# Side-chain chemistry at an antibody interface with the toxin RelE

The bacterial addiction module toxin RelE presents a surface on which nonpolar side chains lie among acids, bases and amides. An antibody Fv that covers this site must displace water while compensating the polar groups it buries. The structures and outcomes described here are all predictions, unsupported by any measurement of affinity.

Target sequence: MEFKILLGEPDVSNYWSALDKKYDAGTLAGKEKSLFKKILKASNLLATNPRSKSLSTHEIKVLSNKYGFKVFQSYLENKVPSAGRMFWAYGPDKEQITILAIEPHPDMKTKAYARVKLSKFAASKKKK

Starting Fv: VH: QITLKESGPTLVKPTQTLTLTCTVSGFDLTLYLVHWIRQPPGKALEWLGVIYIGGRTRYNAAFMSRLTITKDNSKNQVVLTMNNMDPVDTATYYCARAMFFRESFDYWGQGTLVTVSS VL: DIQMTQSPSSLSASVGDRVTITCKASQDISNRVAWYQQKPGKAPKLLIYDASKRNTGVPDRFSGSGYGTDFTFTISSLQPEDIATYFCQQTYGFPFTFGQGTKLEIK

This is the structural model for those sequences.
């Protein structure tokens, strides 16, 4: 099963648009270009196999409790210390996944989730 | 410069298999997703399917029993195969590049008209 | 499947006029709408994505708005080169679907 990937509004969508604009202009370089590609490749894998071992997907219970729906974390790259992370949820509709936050450089000393602020779904999740 | 170009036969007979090749240039096929979309004469566009980076595909259910999409990243090619063609499948066939995450198609091939008749 | 119903089917206007075209989705699709221009014998050209964002290089006389089910595409001051068919697309879910188009002519 393949999922439609949606970007959380406004923060994830805006973050991505800034990178995408630089990529299209040919001004994205170095570590920023590498991160851009990692986000795309991880998101493609998320769309086709969210349980891939390469993503190391797991639920983040403290965020799930805070926001009131299951929040998952996946890594942007495999088996690298301080690898970037993306936080996501299923929905808002069937066969959809929304990326709610991207943390490209997690703080190794404080891996707590206290600083993680999720974007909103593009559409409201239906409560049923 | 970003380009997509469809190539293949322009006339097929009913029951035959259509094979179209989309050759791309100016963008990374290991990052961007290419979709197939068709337009019957005088009618709305119809989305056919997409191939993902890892080779998985998603097809429009209306066509999925007859569709195969494959790609060869080293040749910059995405290939559409559609079995059991019928005159109602007469259309202009496009390959198109999706904007990342948005399935809005920012670059299209010029399209190729495929006529299905005896 | 999500149906996109577009109106009007055709439209005639003078240079300088404000032109408005609408699409209605058969369900809530958030802001996930794109708008295209298509000239005869040519591939579609993307003008607007995410309901209101202009694609690179698109003149600012083209705009879009809407959320949920009702979406509007506007040309603020019609130019002679804007003769084309315009259509919407939902980008919300599989299968992606398109409106039937609005043929725009200049008086």
């Amino acid at each position: 099963m393949e999922f439609k990937i949606l970007l959380g509004e406004p923060d994830v969508s805006n973050y991505w648009s800034a990178l995408d604009k630089k990529y299209d202009a040919g001004t994205l370089a170095g570590k920023e270009k590498s991160l851009f590609k990692k986000i795309l490749k991880a998101s493609n894998l998320l769309a086709t196999n969210p349980r891939s071992k390469s993503l190391s997907t797991h639920e983040i219970k403290v965020l799930s409790n805070k926001y009131g729906f299951k929040v998952f974390q996946s890594y942007l790259e495999n088996k690298v210390p301080s690898a970037g992370r993306m936080f996501w949820a299923y929905g808002p509709d069937k066969e959809q996944i929304t990326i709610l936050a991207i943390e490209p450089h997690p703080d190794m000393k404080t891996k707590a989730y206290a600083r993680v602020k999720l974007s909103k779904f593009a559409a409201s999740k239906k409560k049923k | 410069q970003i380009t997509l170009k469809e190539s293949g036969p322009t006339l097929v007979k009913p029951t035959q298999t259509l094979t179209l090749t989309c050759t791309v240039s100016g963008f990374d096929l290991t990052l961007y997703l290419v979709h197939w979309i068709r337009q019957p004469p005088g009618k709305a566009l119809e989305w056919l399917g997409v191939i993902y980076i890892g080779g998985r595909t998603r097809y429009n259910a209306a066509f999925m029993s007859r569709l195969t999409i494959t790609k060869d990243n080293s040749k910059n090619q995405v290939v559409l195969t559609m079995n059991n063609m019928d005159p109602v499948d007469t259309a202009t066939y496009y390959c198109a590049r999706a904007m990342f995450f948005r399935e809005s198609f920012d670059y299209w091939g010029q399209g190729t008209l495929v006529t299905v008749s005896s | 499947d999500i149906q996109m119903t577009q109106s009007p089917s055709s439209l005639s206007a003078s240079v300088g006029d404000r032109v408005t075209i609408t699409c209605k989705a058969s369900q809530d699709i958030s802001n996930r709408v794109a708008w295209y221009q298509q000239k005869p014998g040519k591939a579609p050209k993307l003008l607007i994505y995410d309901a209101s964002k202009r694609n690179t290089g698109v003149p600012d006389r083209f705009s879009g708005s809407g959320y949920g089910t009702d979406f509007t595409f506007t040309i603020s001051s019609l130019q002679p080169e804007d003769i084309a068919t315009y259509f919407c697309q939902q980008t919300y879910g599989f299968p992606f679907t398109f409106g039937q188009g609005t043929k725009l002519e200049i008086k």

Numbering runs sequentially along each chain, without an antibody numbering scheme. Each trial modifies the best design so far, called the template, and is compared with it.

## 1. Heavy-chain Y52H and F101L, light-chain Y92H

This combination is a poorer predicted binder. Heavy-chain Leu101 keeps most of the phenylalanine's nonpolar neighbours but loses target Leu40 and a backbone hydrogen bond to Lys4. Both histidines form hydrogen bonds, yet pack less extensively than the tyrosines. Reduced packing may be responsible, though no substitution is isolated.

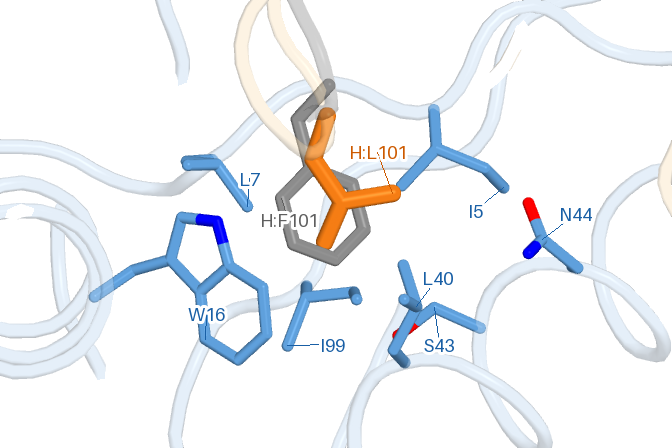
Heavy-chain F101L, with the old side chain gray, the new one orange, and target residues including Ile5, Trp16 and Leu40 blue. The close-ups each come from a single predicted structure, whose polar contacts are dashed; the text goes by what most predictions agree on, which may be fewer bonds.

## 2. Light-chain Y92L

Predicted affinity falls with Y92L. The CDR-L3 tyrosine rests against target Asp93 and Gln96 and hydrogen-bonds to both, whereas leucine contacts only target Leu6. This polar patch appears to suit a side chain capable of hydrogen bonding.

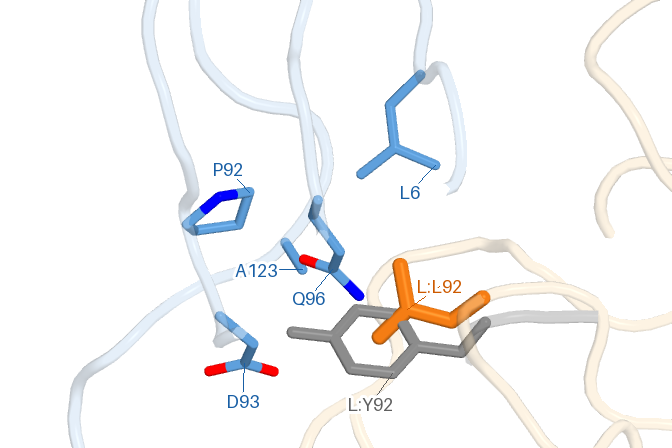
Light-chain Y92L near target Leu6, Asp93 and Gln96.

## 3. Light-chain F94Y

The F94Y variant ranks worse. Phenylalanine in CDR-L3 lies against target Lys4, while tyrosine finds no lasting partner. The added hydroxyl may be difficult to accommodate, and heavy-chain Arg56 also loses its salt bridge to target Glu2.

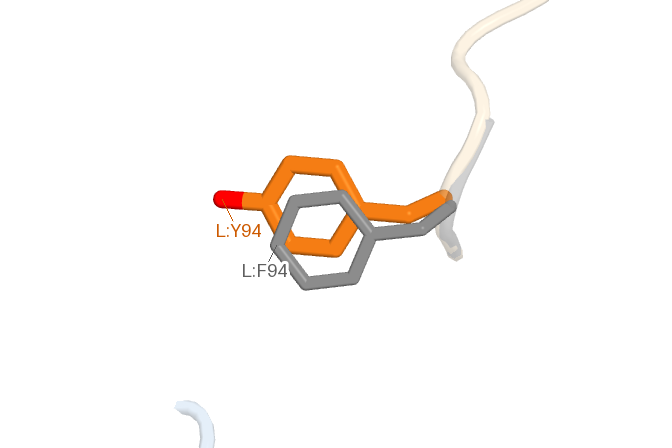
Light-chain F94Y, with the old binder superimposed on the new pose.

## 4. Heavy-chain M99D

Computed binding goes up with M99D, which enters the template. The CDR-H3 methionine has no persistent target contact, and aspartate only grazes target Trp16 and Asp20, so local contacts explain little. The benefit may be indirect, since heavy-chain Leu31 gains packing against target Tyr23 and Phe36, and heavy-chain Ile53 against target Leu40.

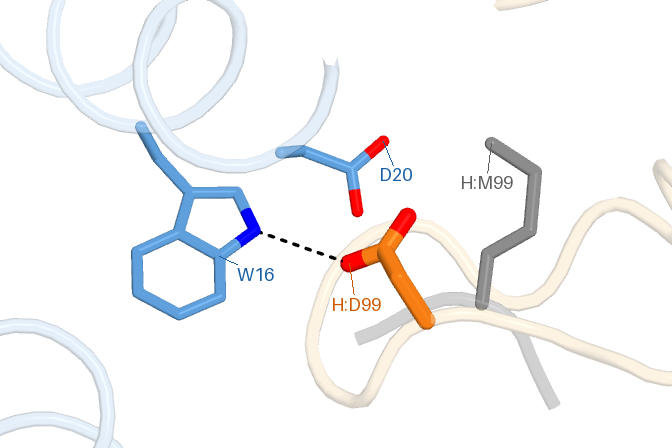
Heavy-chain M99D beside target Trp16 and Asp20.

## 5. Heavy-chain F27M

F27M gives a poorer predicted binder. Both side chains merely brush target Tyr23, leaving the result unexplained by contacts. The ring might help support the conformation of CDR-H1.

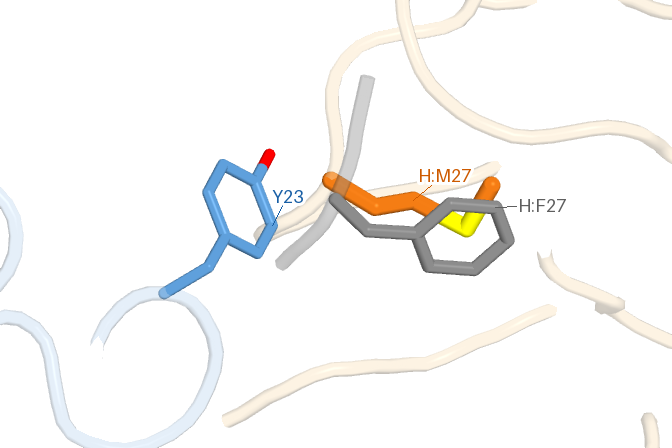
Heavy-chain F27M beside target Tyr23.

## 6. Heavy-chain E103Y

With E103Y, computed binding goes down. The CDR-H3 glutamate forms a salt bridge with target Lys4. Tyrosine packs against the same lysine, but a neutral ring apparently cannot replace the complementary charge.

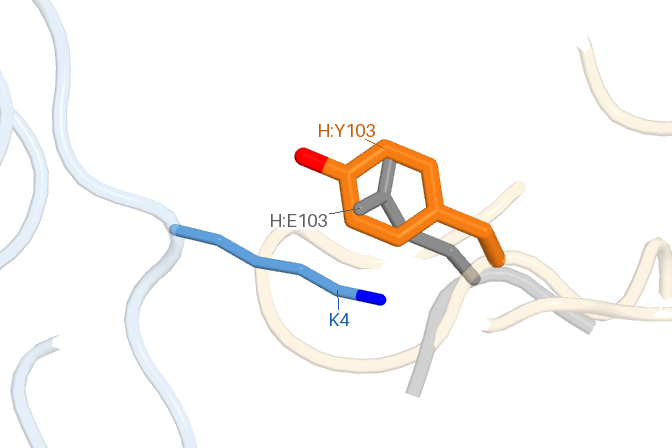
Heavy-chain E103Y beside target Lys4.

## 7. Light-chain T91D

T91D leaves predicted affinity about the same and is not retained. Threonine in CDR-L3 scarcely reaches target Lys4, and aspartate makes a backbone hydrogen bond to it. No salt bridge forms, which may explain why the charge adds little.

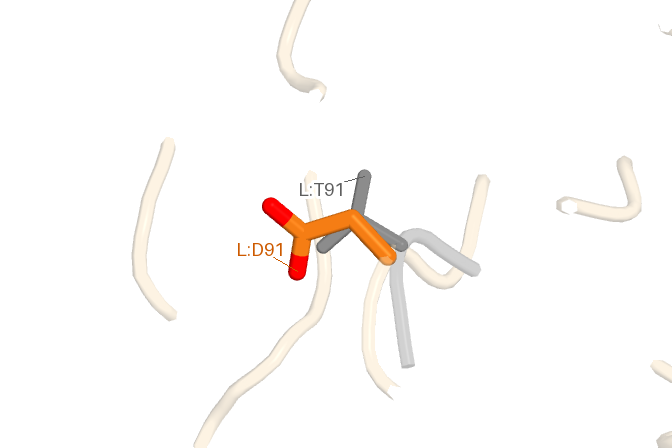
The light-chain T91D substitution.

## 8. Heavy-chain L31F, I53W and F100P

Together these substitutions rank worse. Heavy-chain Phe100 packs against target Ile5, Leu40, Ser43 and Asn44, nearly all of which proline gives up. The larger residues also lose contacts, heavy-chain Phe31 with target Tyr23 and Phe36, and heavy-chain Trp53 with target Leu40. Any of these losses could contribute.

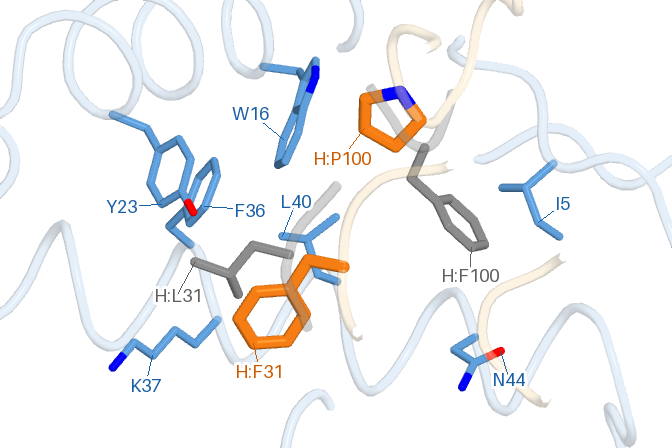
Heavy-chain L31F and F100P among target residues including Ile5, Tyr23, Phe36 and Leu40.

## 9. Heavy-chain G54D

Predicted affinity rises with G54D, and the substitution is carried forward. Glycine in CDR-H2 hardly meets target Asn44, whereas aspartate packs against it and forms a hydrogen bond. A carboxylate is a good acceptor for an amide, which plausibly accounts for the gain.

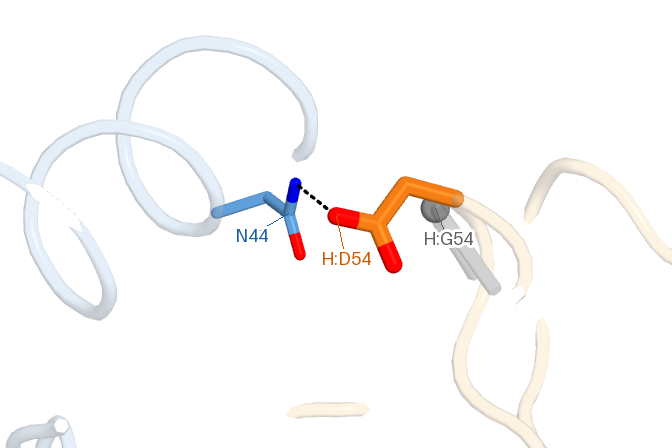
Heavy-chain G54D beside target Asn44.

## 10. Heavy-chain T57K and E103G, light-chain N31K

The resulting Fv is a poorer predicted binder. Light-chain Lys31 gains a salt bridge to target Glu9, but heavy-chain Gly103 forfeits the one to target Lys4, and heavy-chain Asp54 releases target Asn44. Heavy-chain position 57 has no stable contact either way. The new ion pair seems insufficient to offset the losses.

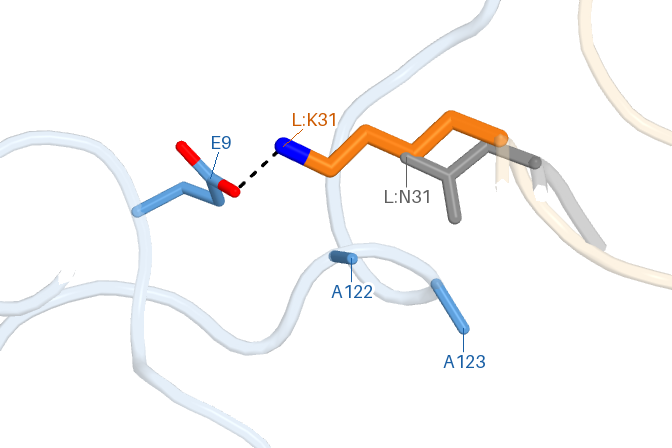
Light-chain N31K near target Glu9, Ala122 and Ala123.

## 11. Heavy-chain F101M, light-chain T56M and T91D

Computed binding goes down sharply for this set. Heavy-chain Met101 still contacts target Ile5, Leu7, Trp16 and Ser43, although a flexible chain may fill that space less well than a ring. Light-chain Met56 gains packing against target Lys21, and T91D alone is neutral in trial 7. Elsewhere, heavy-chain Arg102 loses its salt bridge to target Asp20. The cause of so large a fall remains uncertain.

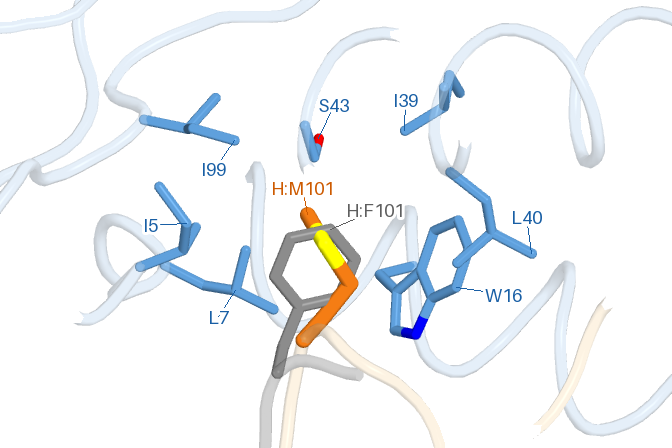
Heavy-chain F101M among target residues including Ile5, Leu7, Trp16 and Ser43.

## 12. Heavy-chain G26A

G26A ranks about level with the template, which keeps glycine. Either residue only skims target Tyr23, consistent with a peripheral CDR-H1 position that tolerates a methyl group.

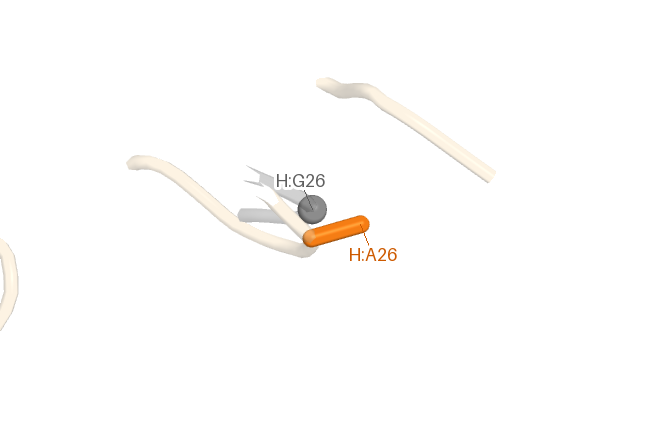
The heavy-chain G26A substitution.

## 13. Heavy-chain R97Y and F100H, light-chain S30V

This variant ranks far worse. Replacing heavy-chain Arg97 removes a salt bridge to target Asp24, while heavy-chain His100 hydrogen-bonds to target Ser43 and Asn44 but loses Leu40. Light-chain Val30 adds packing near the target's C terminus. The pose also shifts, with contacts lost around target Tyr23 and Asp24, suggesting a disturbance beyond any single side chain.

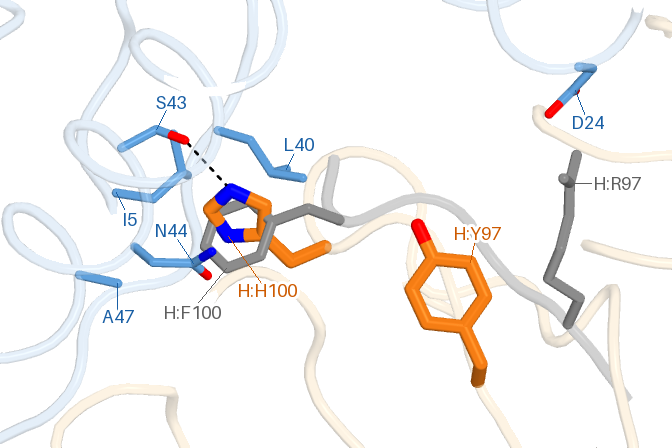
Heavy-chain F100H and R97Y with target residues including Asp24, Leu40, Ser43 and Asn44.

## 14. Heavy-chain R97I, F100Y and F101M

Predicted affinity falls steeply with these CDR-H3 substitutions. The salt bridge to target Asp24 again disappears, heavy-chain Tyr100 retains only target Leu40, and heavy-chain Met101 loses target Ile5. The pose shifts here too, so heavy-chain Arg97 may help orient the Fv, although it is never changed alone.

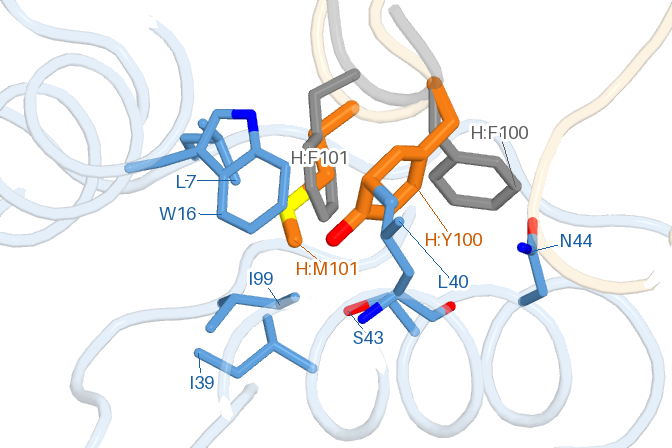
Heavy-chain F101M and F100Y with target residues including Leu7, Trp16 and Leu40.

## 15. Heavy-chain Y32K, light-chain S30N and T91V

This combination is a better predicted binder and becomes the template. Heavy-chain Lys32 replaces a hydrogen bond to target Asp20 with a salt bridge and still lies against target Tyr23. Light-chain Asn30 hydrogen-bonds to target Asp93 and Gln96, which serine does not reach, while light-chain Val91 loses a backbone hydrogen bond to target Lys4. Better polar pairing is a reasonable explanation, but the credit belongs to the set.

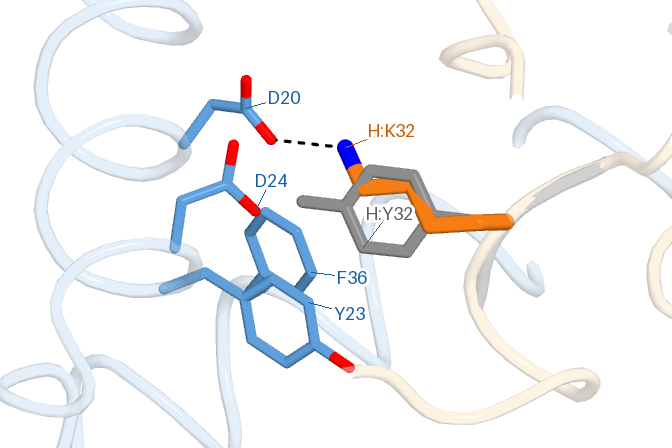
Heavy-chain Y32K near target Asp20, Tyr23, Asp24 and Phe36.

## 16. Light-chain G93Q

Computed binding is essentially unchanged by G93Q, and the template stands. Like glycine, glutamine at this CDR-L3 position makes only glancing contact with target Lys4, and its amide finds no target partner.

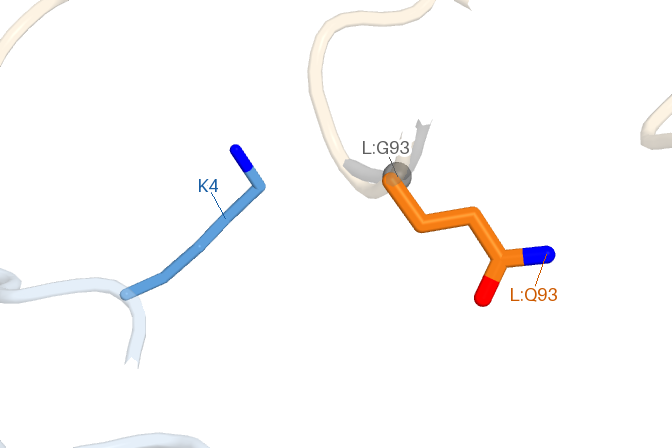
Light-chain G93Q beside target Lys4.

## 17. Heavy-chain R56K

R56K ranks about the same and is not adopted. The CDR-H2 arginine forms a salt bridge with target Glu2, hydrogen-bonds to Asn44 and packs against Thr48, whereas lysine only grazes Thr48. These interactions may contribute little once the cost of displacing water is paid.

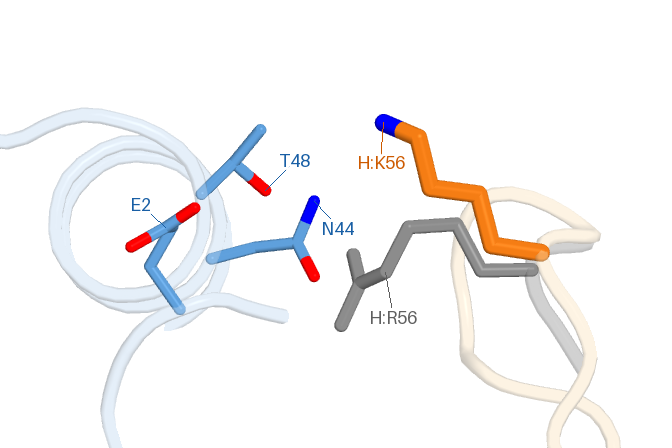
Heavy-chain R56K near target Glu2, Asn44 and Thr48.

## The resulting design and the preferences of the site

The best design is that of trial 15, a far better predicted binder than the start, with a confidently modelled interface. It carries heavy-chain Y32K, G54D and M99D with light-chain S30N and T91V.

Final Fv: VH: QITLKESGPTLVKPTQTLTLTCTVSGFDLTLKLVHWIRQPPGKALEWLGVIYIDGRTRYNAAFMSRLTITKDNSKNQVVLTMNNMDPVDTATYYCARADFFRESFDYWGQGTLVTVSS VL: DIQMTQSPSSLSASVGDRVTITCKASQDINNRVAWYQQKPGKAPKLLIYDASKRNTGVPDRFSGSGYGTDFTFTISSLQPEDIATYFCQQVYGFPFTFGQGTKLEIK

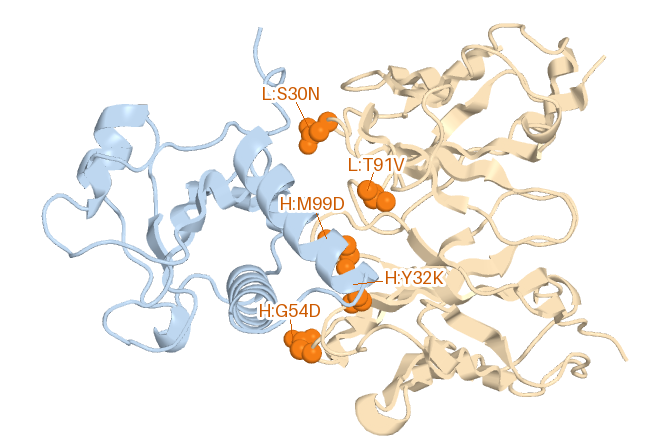
The final complex, with the target pale blue, the binder pale orange, and side chains that differ from the start as orange spheres.

The predictions favor a nonpolar centre, with heavy-chain Phe100 and Phe101 covering target Ile5, Leu7, Trp16 and Leu40, flanked by heavy-chain Leu31 and Ile53. They also favor basic residues at heavy-chain positions 32 and 97, facing target Asp20 and Asp24, and an amide at light-chain position 30, facing target Asp93 and Gln96. These preferences are inferred from combined substitutions.

Single substitutions support acids at heavy-chain position 103, opposite target Lys4, position 54, opposite target Asn44, and position 99, near target Trp16. They likewise support a hydrogen-bonding tyrosine at light-chain position 92, and phenylalanine at light-chain position 94 and heavy-chain position 27. Enlarging peripheral glycines without supplying a partner brings no predicted benefit. The changes most disfavored are combinations that replace the central CDR-H3 phenylalanines and disrupt the neighbouring salt bridges.